User: The target is large ribosomal subunit protein uL24 from the Parcubacteria group.

Target sequence: MARMKLKLKKGDFVKVVSGKDKGKQAKILRTIPDSGKVVLEGLFLVKKIKRPKKAGEKAEIMNVSMPVFASKLMLICSSCGKASRSGYSLTDKEKTRVCRRCGNKI

Starting minibinder: GEEEEKRFIREMFREAAAEFREAAKLFSSEELRELAEEVLEAGERILERRGYEAGEAYYEERQDKYADILERIQAQ

Predicted complex (target, then binder):
């Protein structure tokens, strides 16, 4: 069985364990594998000015979720509902991510 | 490791400063200009003296202040 670092995918539900939104939960909108970061839905929001496309237009202000290191997050198992580390279970032809707490597929 | 996290946080400081400066120009706001200068200078000192967790906390607090200033400007 391969030992793995935390592997998070788009759509995973996670709990923030450090930083501004500590204790909150959110879904992963996308991952940034090159830097080991993810973007969460509705958390780690910062304001950004949307530059006008034409002279004379008003600037708009939008909320943007900034990327955060995956090390700030813990996967929440859909089966047991608790924050847990993941592991893998090998079957005949597939490697399946599993909850280390309850053993169910994530 | 710690060095990669520090580099990420320095980039966050630079990006925040650039954002604050852009907003300062658009709204003619000295308060935002000062915020941009402060985040770079104080952010680096905090990062070096207190580590990346303190630097990240400082970044977050500066972003909260930015949001408050923008909200005040837009209420005018």
């Amino acid at each position: 069985m391969a030992r793995m670092k935390l592997k998070l995918k788009k759509g995973d539900f996670v709990k923030v364990v450090s930083g501004k939104d500590k204790g909150k939960q959110a879904k992963i909108l996308r991952t940034i594998p090159d830097s080991g970061k993810v973007v969460l839905e509705g958390l780690f929001l910062v304001k950004k000015i949307k530059r006008p496309k034409k002279a004379g237009e008003k600037a708009e202000i939008m909320n943007v979720s900034m990327p955060v290191f995956a090390s700030k997050l813990m996967l929440i198992c859909s089966s047991c509902g608790k924050a847990s580390r993941s592991g893998y279970s090998l079957t005949d032809k597939e490697k399946t991510r599993v909850c280390r707490r309850c053993g169910n597929k994530i | 490791g710690e060095e990669e996290e520090k580099r990420f946080i320095r980039e966050m400081f630079r990006e925040a400063a650039a954002e604050f400066r852009e907003a300062a120009k658009l709204f003619s706001s000295e308060e935002l200009r000062e915020l941009a200068e402060e985040v770079l200078e104080a952010g680096e000192r905090i990062l070096e003296r207190r580590g990346y967790e303190a630097g990240e906390a400082y970044y977050e607090e500066r972003q909260d202040k930015y949001a408050d200033i923008l909200e005040r400007i837009q209420a005018q």

Advisor: All structures and binding outcomes here come from computational prediction, and none is measured in an experiment.

User: What does Leu70Met do to the starting binder?

Advisor: It comes out behind in the prediction. Leu70, in the binder's third helix, rests against the target's Lys47, Ile49 and Ile61. Methionine keeps the isoleucines but loses Lys47, and binder Phe27 comes away from Ile49. A flexible, unbranched side chain probably fits this patch less snugly. The starting design remains the baseline.

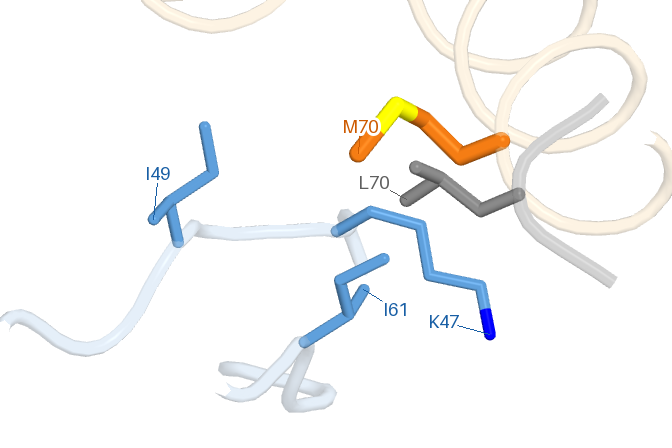
Leu70Met beside target Lys47, Ile49 and Ile61, with the old side chain gray, the new one orange and target residues blue. In every panel, a dashed line is a polar contact in that particular model; the description keeps to bonds found in a majority of the models.

User: What about Leu26Lys, in the first helix?

Advisor: This edit is expected to reduce affinity. Leu26 makes a nonpolar contact with target Ala59, whereas lysine hydrogen-bonds to the backbone of target Pro52 and Lys53, with the binder in a different pose. The new bonds apparently do not make up for leaving the original arrangement.

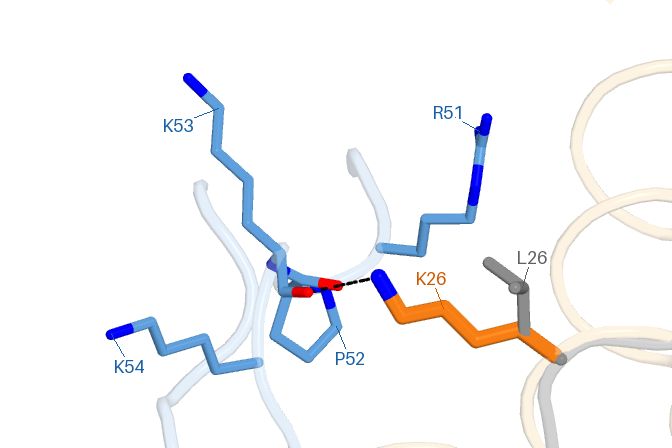
Leu26Lys near target Arg51, Pro52, Lys53 and Lys54, with the old binder laid onto the new pose.

User: And Leu26Ala?

Advisor: It is predicted to be neutral, so the baseline stands. Alanine only grazes target Ile49 and Ala59, and binder Phe27 and Leu70 lose contact with Ile49. Leucine's bulk thus seems dispensable, which suggests that lysine's problem is its charge or the altered pose.

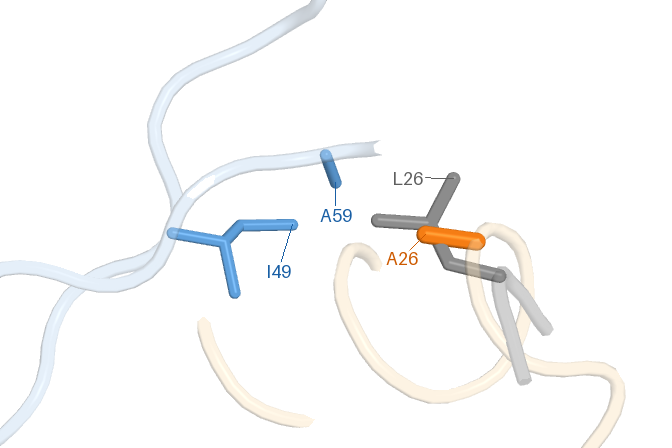
Leu26Ala with target Ile49 and Ala59.

User: How does Ala23Arg fare?

Advisor: It falls far behind in the prediction. Ala23, in the first helix, just brushes target Ile49. With arginine the binder cannot be placed reliably, so its contacts are unknown. Plausibly there is little room here, and a positive charge would face a target segment rich in lysine and arginine.

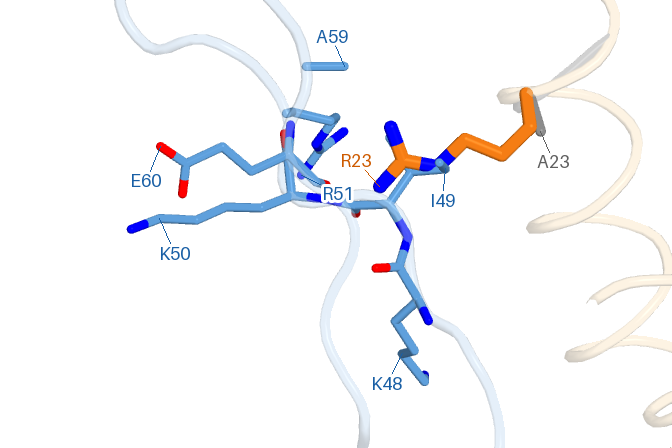
Ala23Arg laid onto the earlier pose, near target Lys48, Ile49, Lys50, Arg51, Ala59 and Glu60.

User: What happens next door with Glu22Arg?

Advisor: Predicted affinity is about unchanged, and the edit is not kept. Glu22 has only a glancing contact with target Arg51, and arginine has an equally faint one with target Lys48. The position probably sits far enough toward the edge to tolerate either charge.

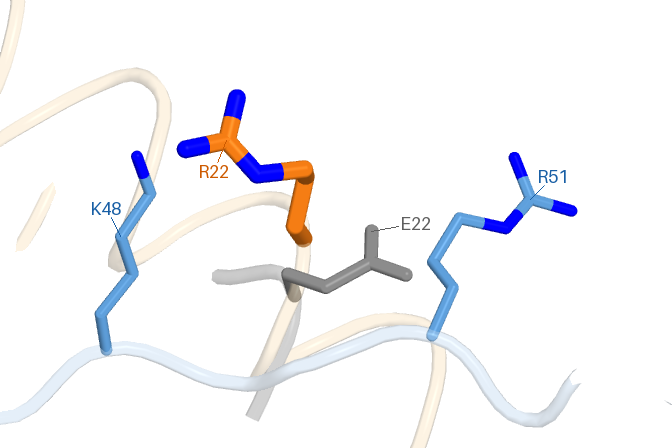
Glu22Arg with target Lys48 and Arg51.

User: And the same swap at another site, Glu19Arg?

Advisor: That is expected to reduce affinity sharply. Glu19, in the first helix, lies against target Lys48 and hydrogen-bonds to the backbone of Ile49. Arginine loses both interactions and touches target Val46 instead. A carboxylate can accept a hydrogen bond from a backbone amide and suits the nearby lysines, while arginine offers neither advantage, which likely explains the drop.

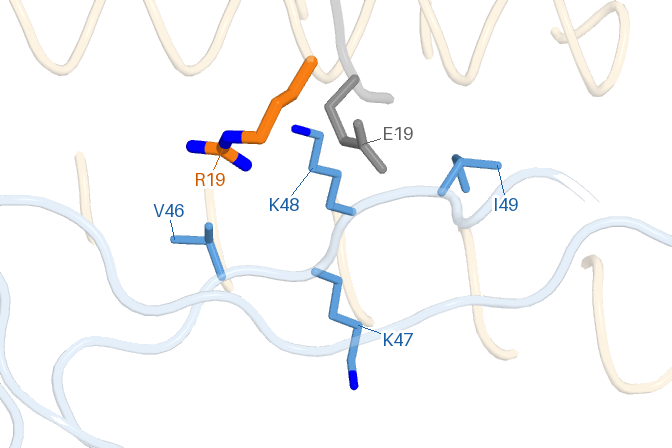
Glu19Arg with target Val46, Lys47, Lys48 and Ile49.

User: What does Glu5Ile do?

Advisor: It comes out ahead in the prediction and becomes the baseline. Position 5, early in the first helix, contacts target Phe69 both before and after the edit. A hydrophobic side chain is probably a better partner for that aromatic ring than a charged one. The gain comes even though binder Phe8 loses its contact with target Lys37.

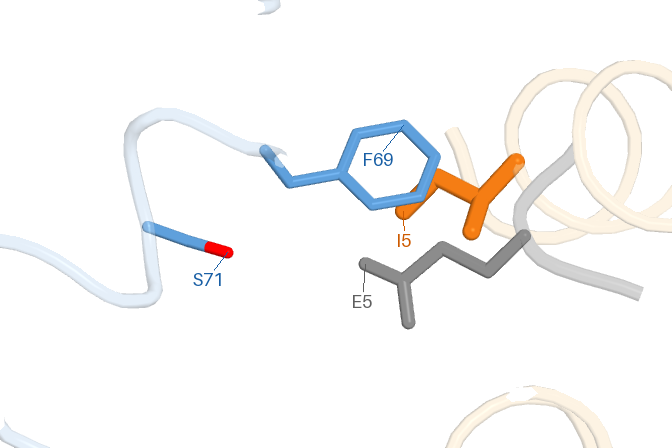
Glu5Ile with target Phe69 and Ser71.

User: With Ile5 in place, what about Phe8Gly?

Advisor: The prediction is essentially level, so Phe8 stays. In this baseline its ring touches the target's Met1, Met4, Ser35 and Phe69, while glycine barely reaches target Lys37. Since so much contact can vanish without a clear cost, the ring seems to contribute little overall.

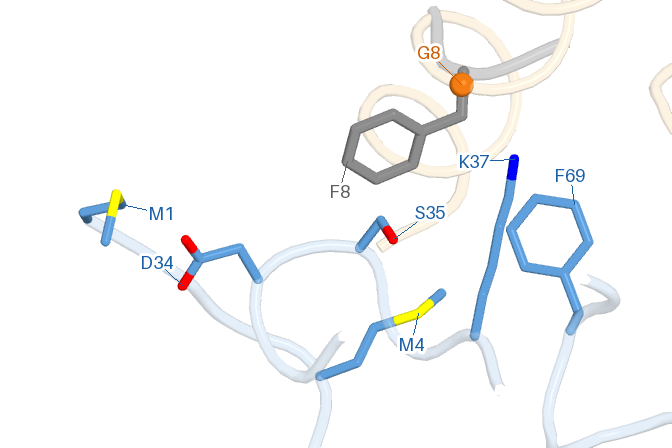
Phe8Gly with target Met1, Met4, Asp34, Ser35, Lys37 and Phe69.

User: How does Gln63Leu compare?

Advisor: It is predicted to be strongly deleterious. Gln63, in the third helix, sits against target Val46, and leucine does too. However, binder Ile5 loses target Phe69, and binder Leu70 loses target Lys47. Although leucine looks like a natural partner for valine, the substitution may disturb how the rest of the binder seats.

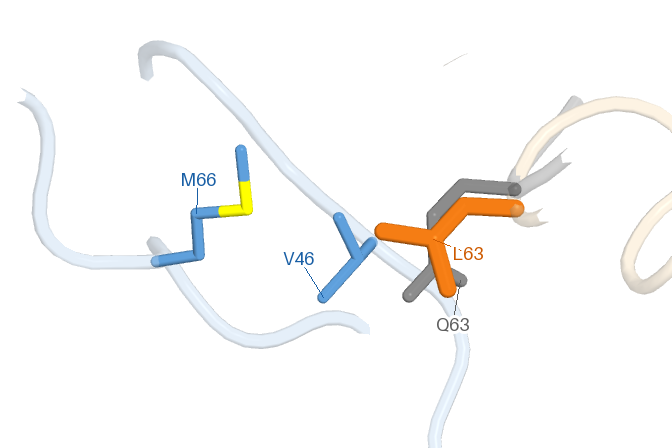
Gln63Leu with target Val46 and Met66.

User: What does Leu70Met do on the Ile5 baseline?

Advisor: Here it comes out far behind in the prediction. Leucine again spans target Lys47, Ile49 and Ile61, but this time the methionine design has no dependable pose. The direction matches the earlier result, though the contacts cannot explain why the penalty is larger.

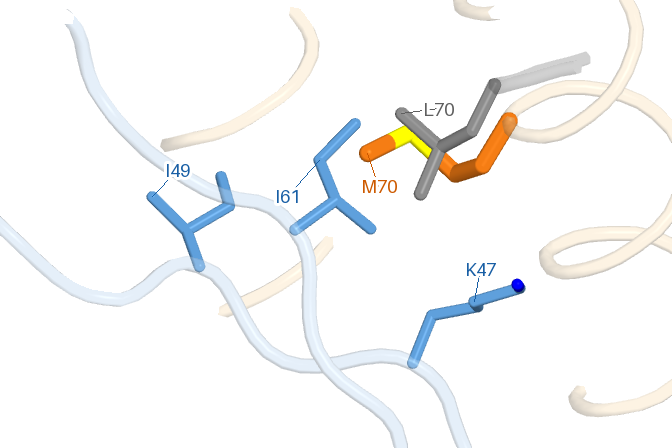
Leu70Met with target Lys47, Ile49 and Ile61.

User: And Tyr66Met?

Advisor: A large loss of affinity is expected. Tyr66, in the third helix, lies along target Lys47, and with methionine the binder's placement becomes uncertain. An aromatic ring can offer a lysine both a flat surface and attraction to its positive charge, which a thin, flexible chain may be unable to replace.

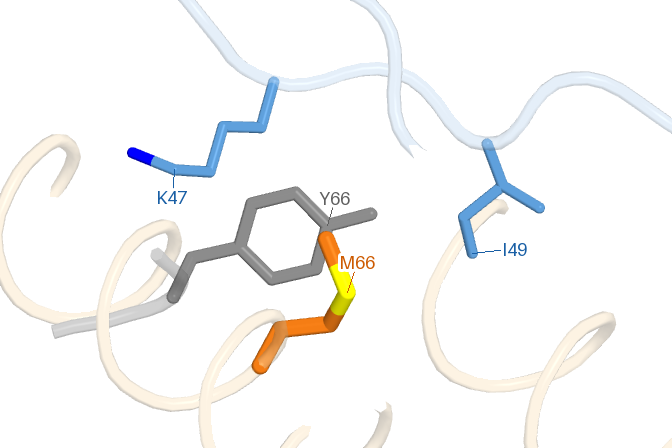
Tyr66Met with target Lys47 and Ile49.

User: What about Ile9Val?

Advisor: This edit is predicted to be neutral and is not carried forward. Ile9, in the first helix, touches target Phe69, while the shorter valine makes no consistent target contact. Binder Leu26 also trades target Ala59 for Ile49. The contact from position 9 appears to be a minor one.

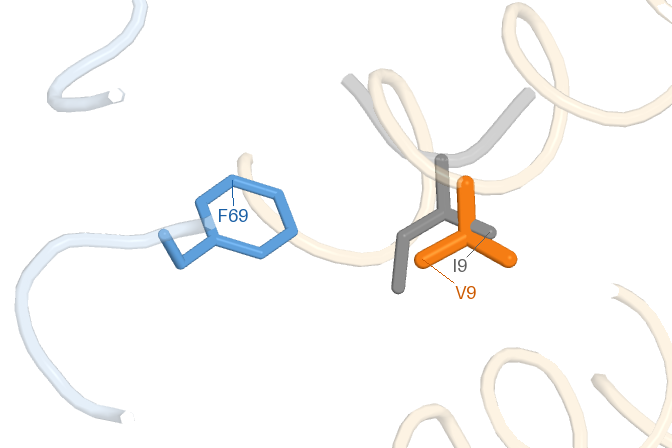
Ile9Val with target Phe69.

User: How does Tyr66Asp fare?

Advisor: It lands far behind the baseline in the prediction. Aspartate could in principle pair with target Lys47, but the design yields no trustworthy pose. Like methionine, it lacks the broad ring that tyrosine lays against the lysine, and that may be the shared problem.

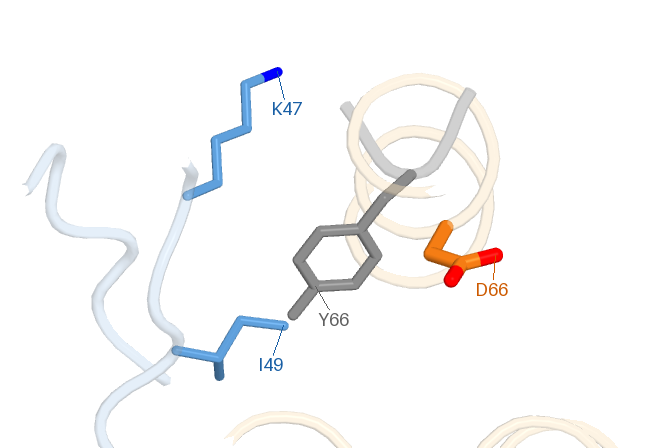
Tyr66Asp with target Lys47 and Ile49.

User: What happens with Gln63Met?

Advisor: It is expected to reduce affinity substantially. Methionine preserves glutamine's contact with target Val46, but binder Tyr66 loses target Lys47. Both nonpolar replacements therefore keep the local contact while disrupting others. Glutamine's polar amide may matter, although its contacts do not reveal how.

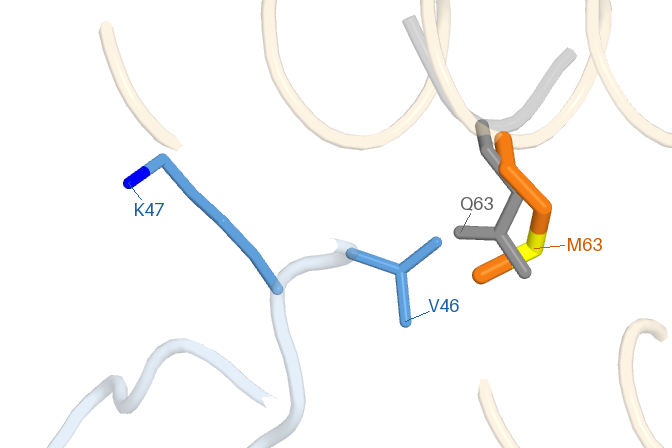
Gln63Met with target Val46 and Lys47.

User: And Leu70Phe?

Advisor: The prediction puts it far behind. Phenylalanine reaches the same target residues as leucine: Lys47, Ile49 and Ile61. Elsewhere, binder Leu26 gains target Ile49, Phe27 loses it, and Phe8 loses target Phe69. The larger ring may force the helices to shift. Together with methionine, this suggests that the site needs leucine's shape as well as its hydrophobicity.

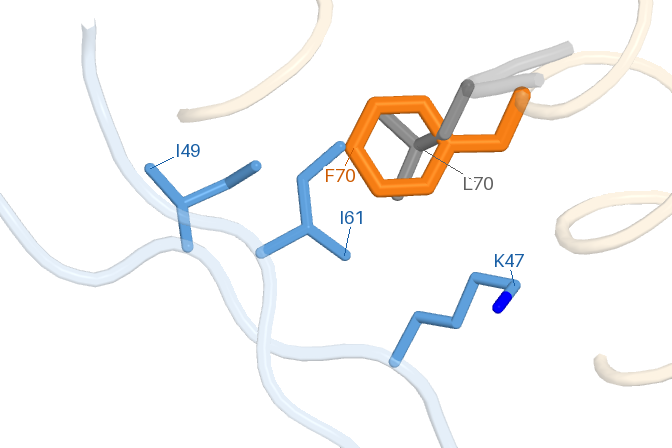
Leu70Phe with target Lys47, Ile49 and Ile61.

User: What does Tyr66Glu do?

Advisor: It is predicted to be severely deleterious. Glutamate is longer than aspartate, yet the binder's position is again unresolved, with no evidence of a salt bridge to replace tyrosine's contact with target Lys47. Every replacement tried here removes the ring, so the ring is the likeliest requirement.

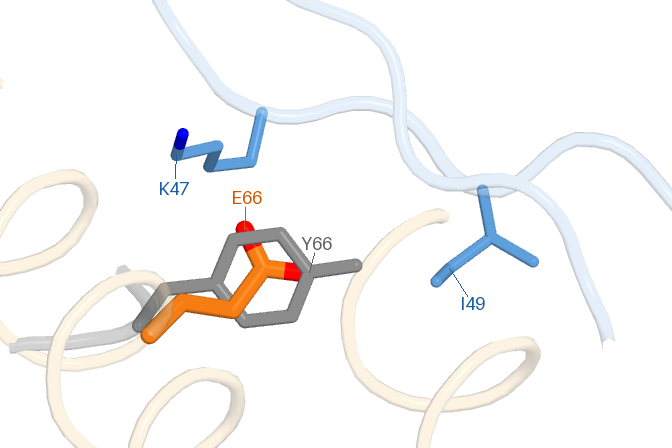
Tyr66Glu laid onto the earlier pose, with target Lys47 and Ile49.

User: How about Glu22Pro?

Advisor: This design comes out behind in the prediction. In the current baseline, Glu22 forms a salt bridge with target Arg51. Proline has no lasting target contact, the pose shifts, and binder Phe8 loses target Phe69. Since arginine is tolerated here in the starting design, proline's tendency to distort a helix is a likelier cause than the missing charge alone.

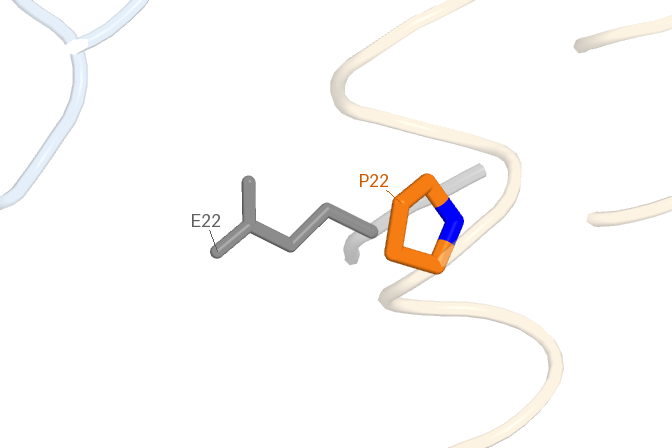
Glu22Pro with the old binder laid onto the new pose and no target residue close enough to be drawn.

User: What about Phe8Gln?

Advisor: It is expected to enhance affinity and becomes the new baseline. Glutamine gives up phenylalanine's contacts with target Met1 and Met4 but stays against Ser35 and Phe69. It adds hydrogen bonds to the backbone of target Ser35 and to Lys37, while binder Leu70 loses target Ile49. Neither phenylalanine nor glycine has a side chain that can form those bonds, so they probably account for the gain.

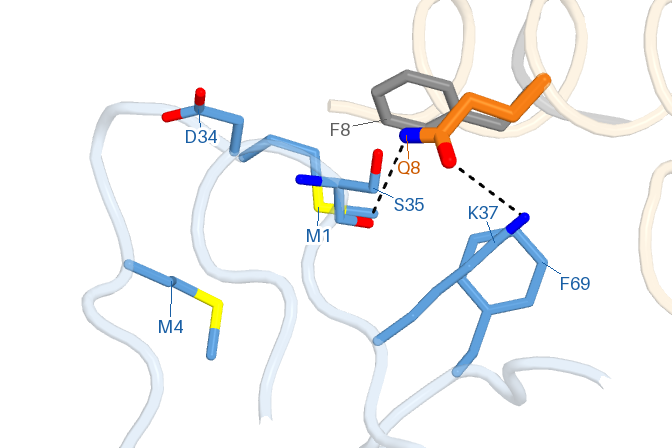
Phe8Gln with target Met1, Met4, Asp34, Ser35, Lys37 and Phe69.

User: Which design is best overall?

Advisor: The one carrying Glu5Ile and Phe8Gln. It comes out far ahead of the start in the prediction, and its interface is modelled with confidence.

Final sequence: GEEEIKRQIREMFREAAAEFREAAKLFSSEELRELAEEVLEAGERILERRGYEAGEAYYEERQDKYADILERIQAQ

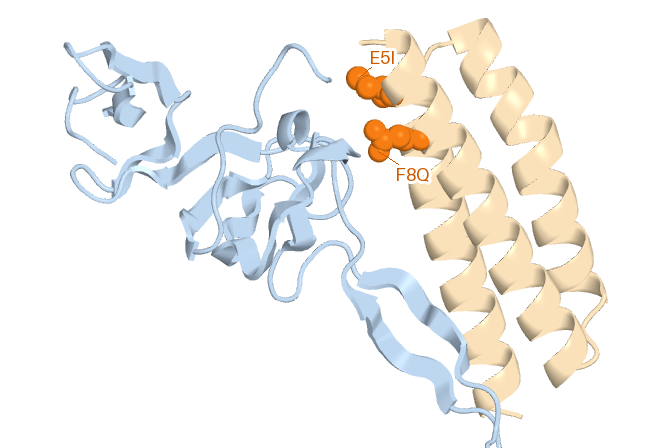
The final complex, with the target pale blue, the binder pale orange and the side chains changed from the start as orange spheres.

User: What does this target want from a binder?

Advisor: The predictions favor two helices working together across the target's Val46 to Ile49 strand. The third helix supplies glutamine at 63 against target Val46, tyrosine at 66 along Lys47, and leucine at 70 against Lys47 and Ile61. The first supplies glutamate at 19, bonded to the backbone of target Ile49, and a small alanine at 23 beside it.

Near target Phe69, they favor hydrophobic isoleucine at binder position 5 and glutamine at 8, which can hydrogen-bond to target Ser35 and Lys37. Binder Glu56 and Glu60 pair with target Lys72, and Asp64 with Lys20, though no edit tests their importance. Positions 9, 22 and 26 allow some variation.

The predictions disfavor arginine at 19 or 23, proline at 22, lysine at 26, nonpolar replacements at 63, losing the ring at 66, and a more flexible or bulkier side chain at 70.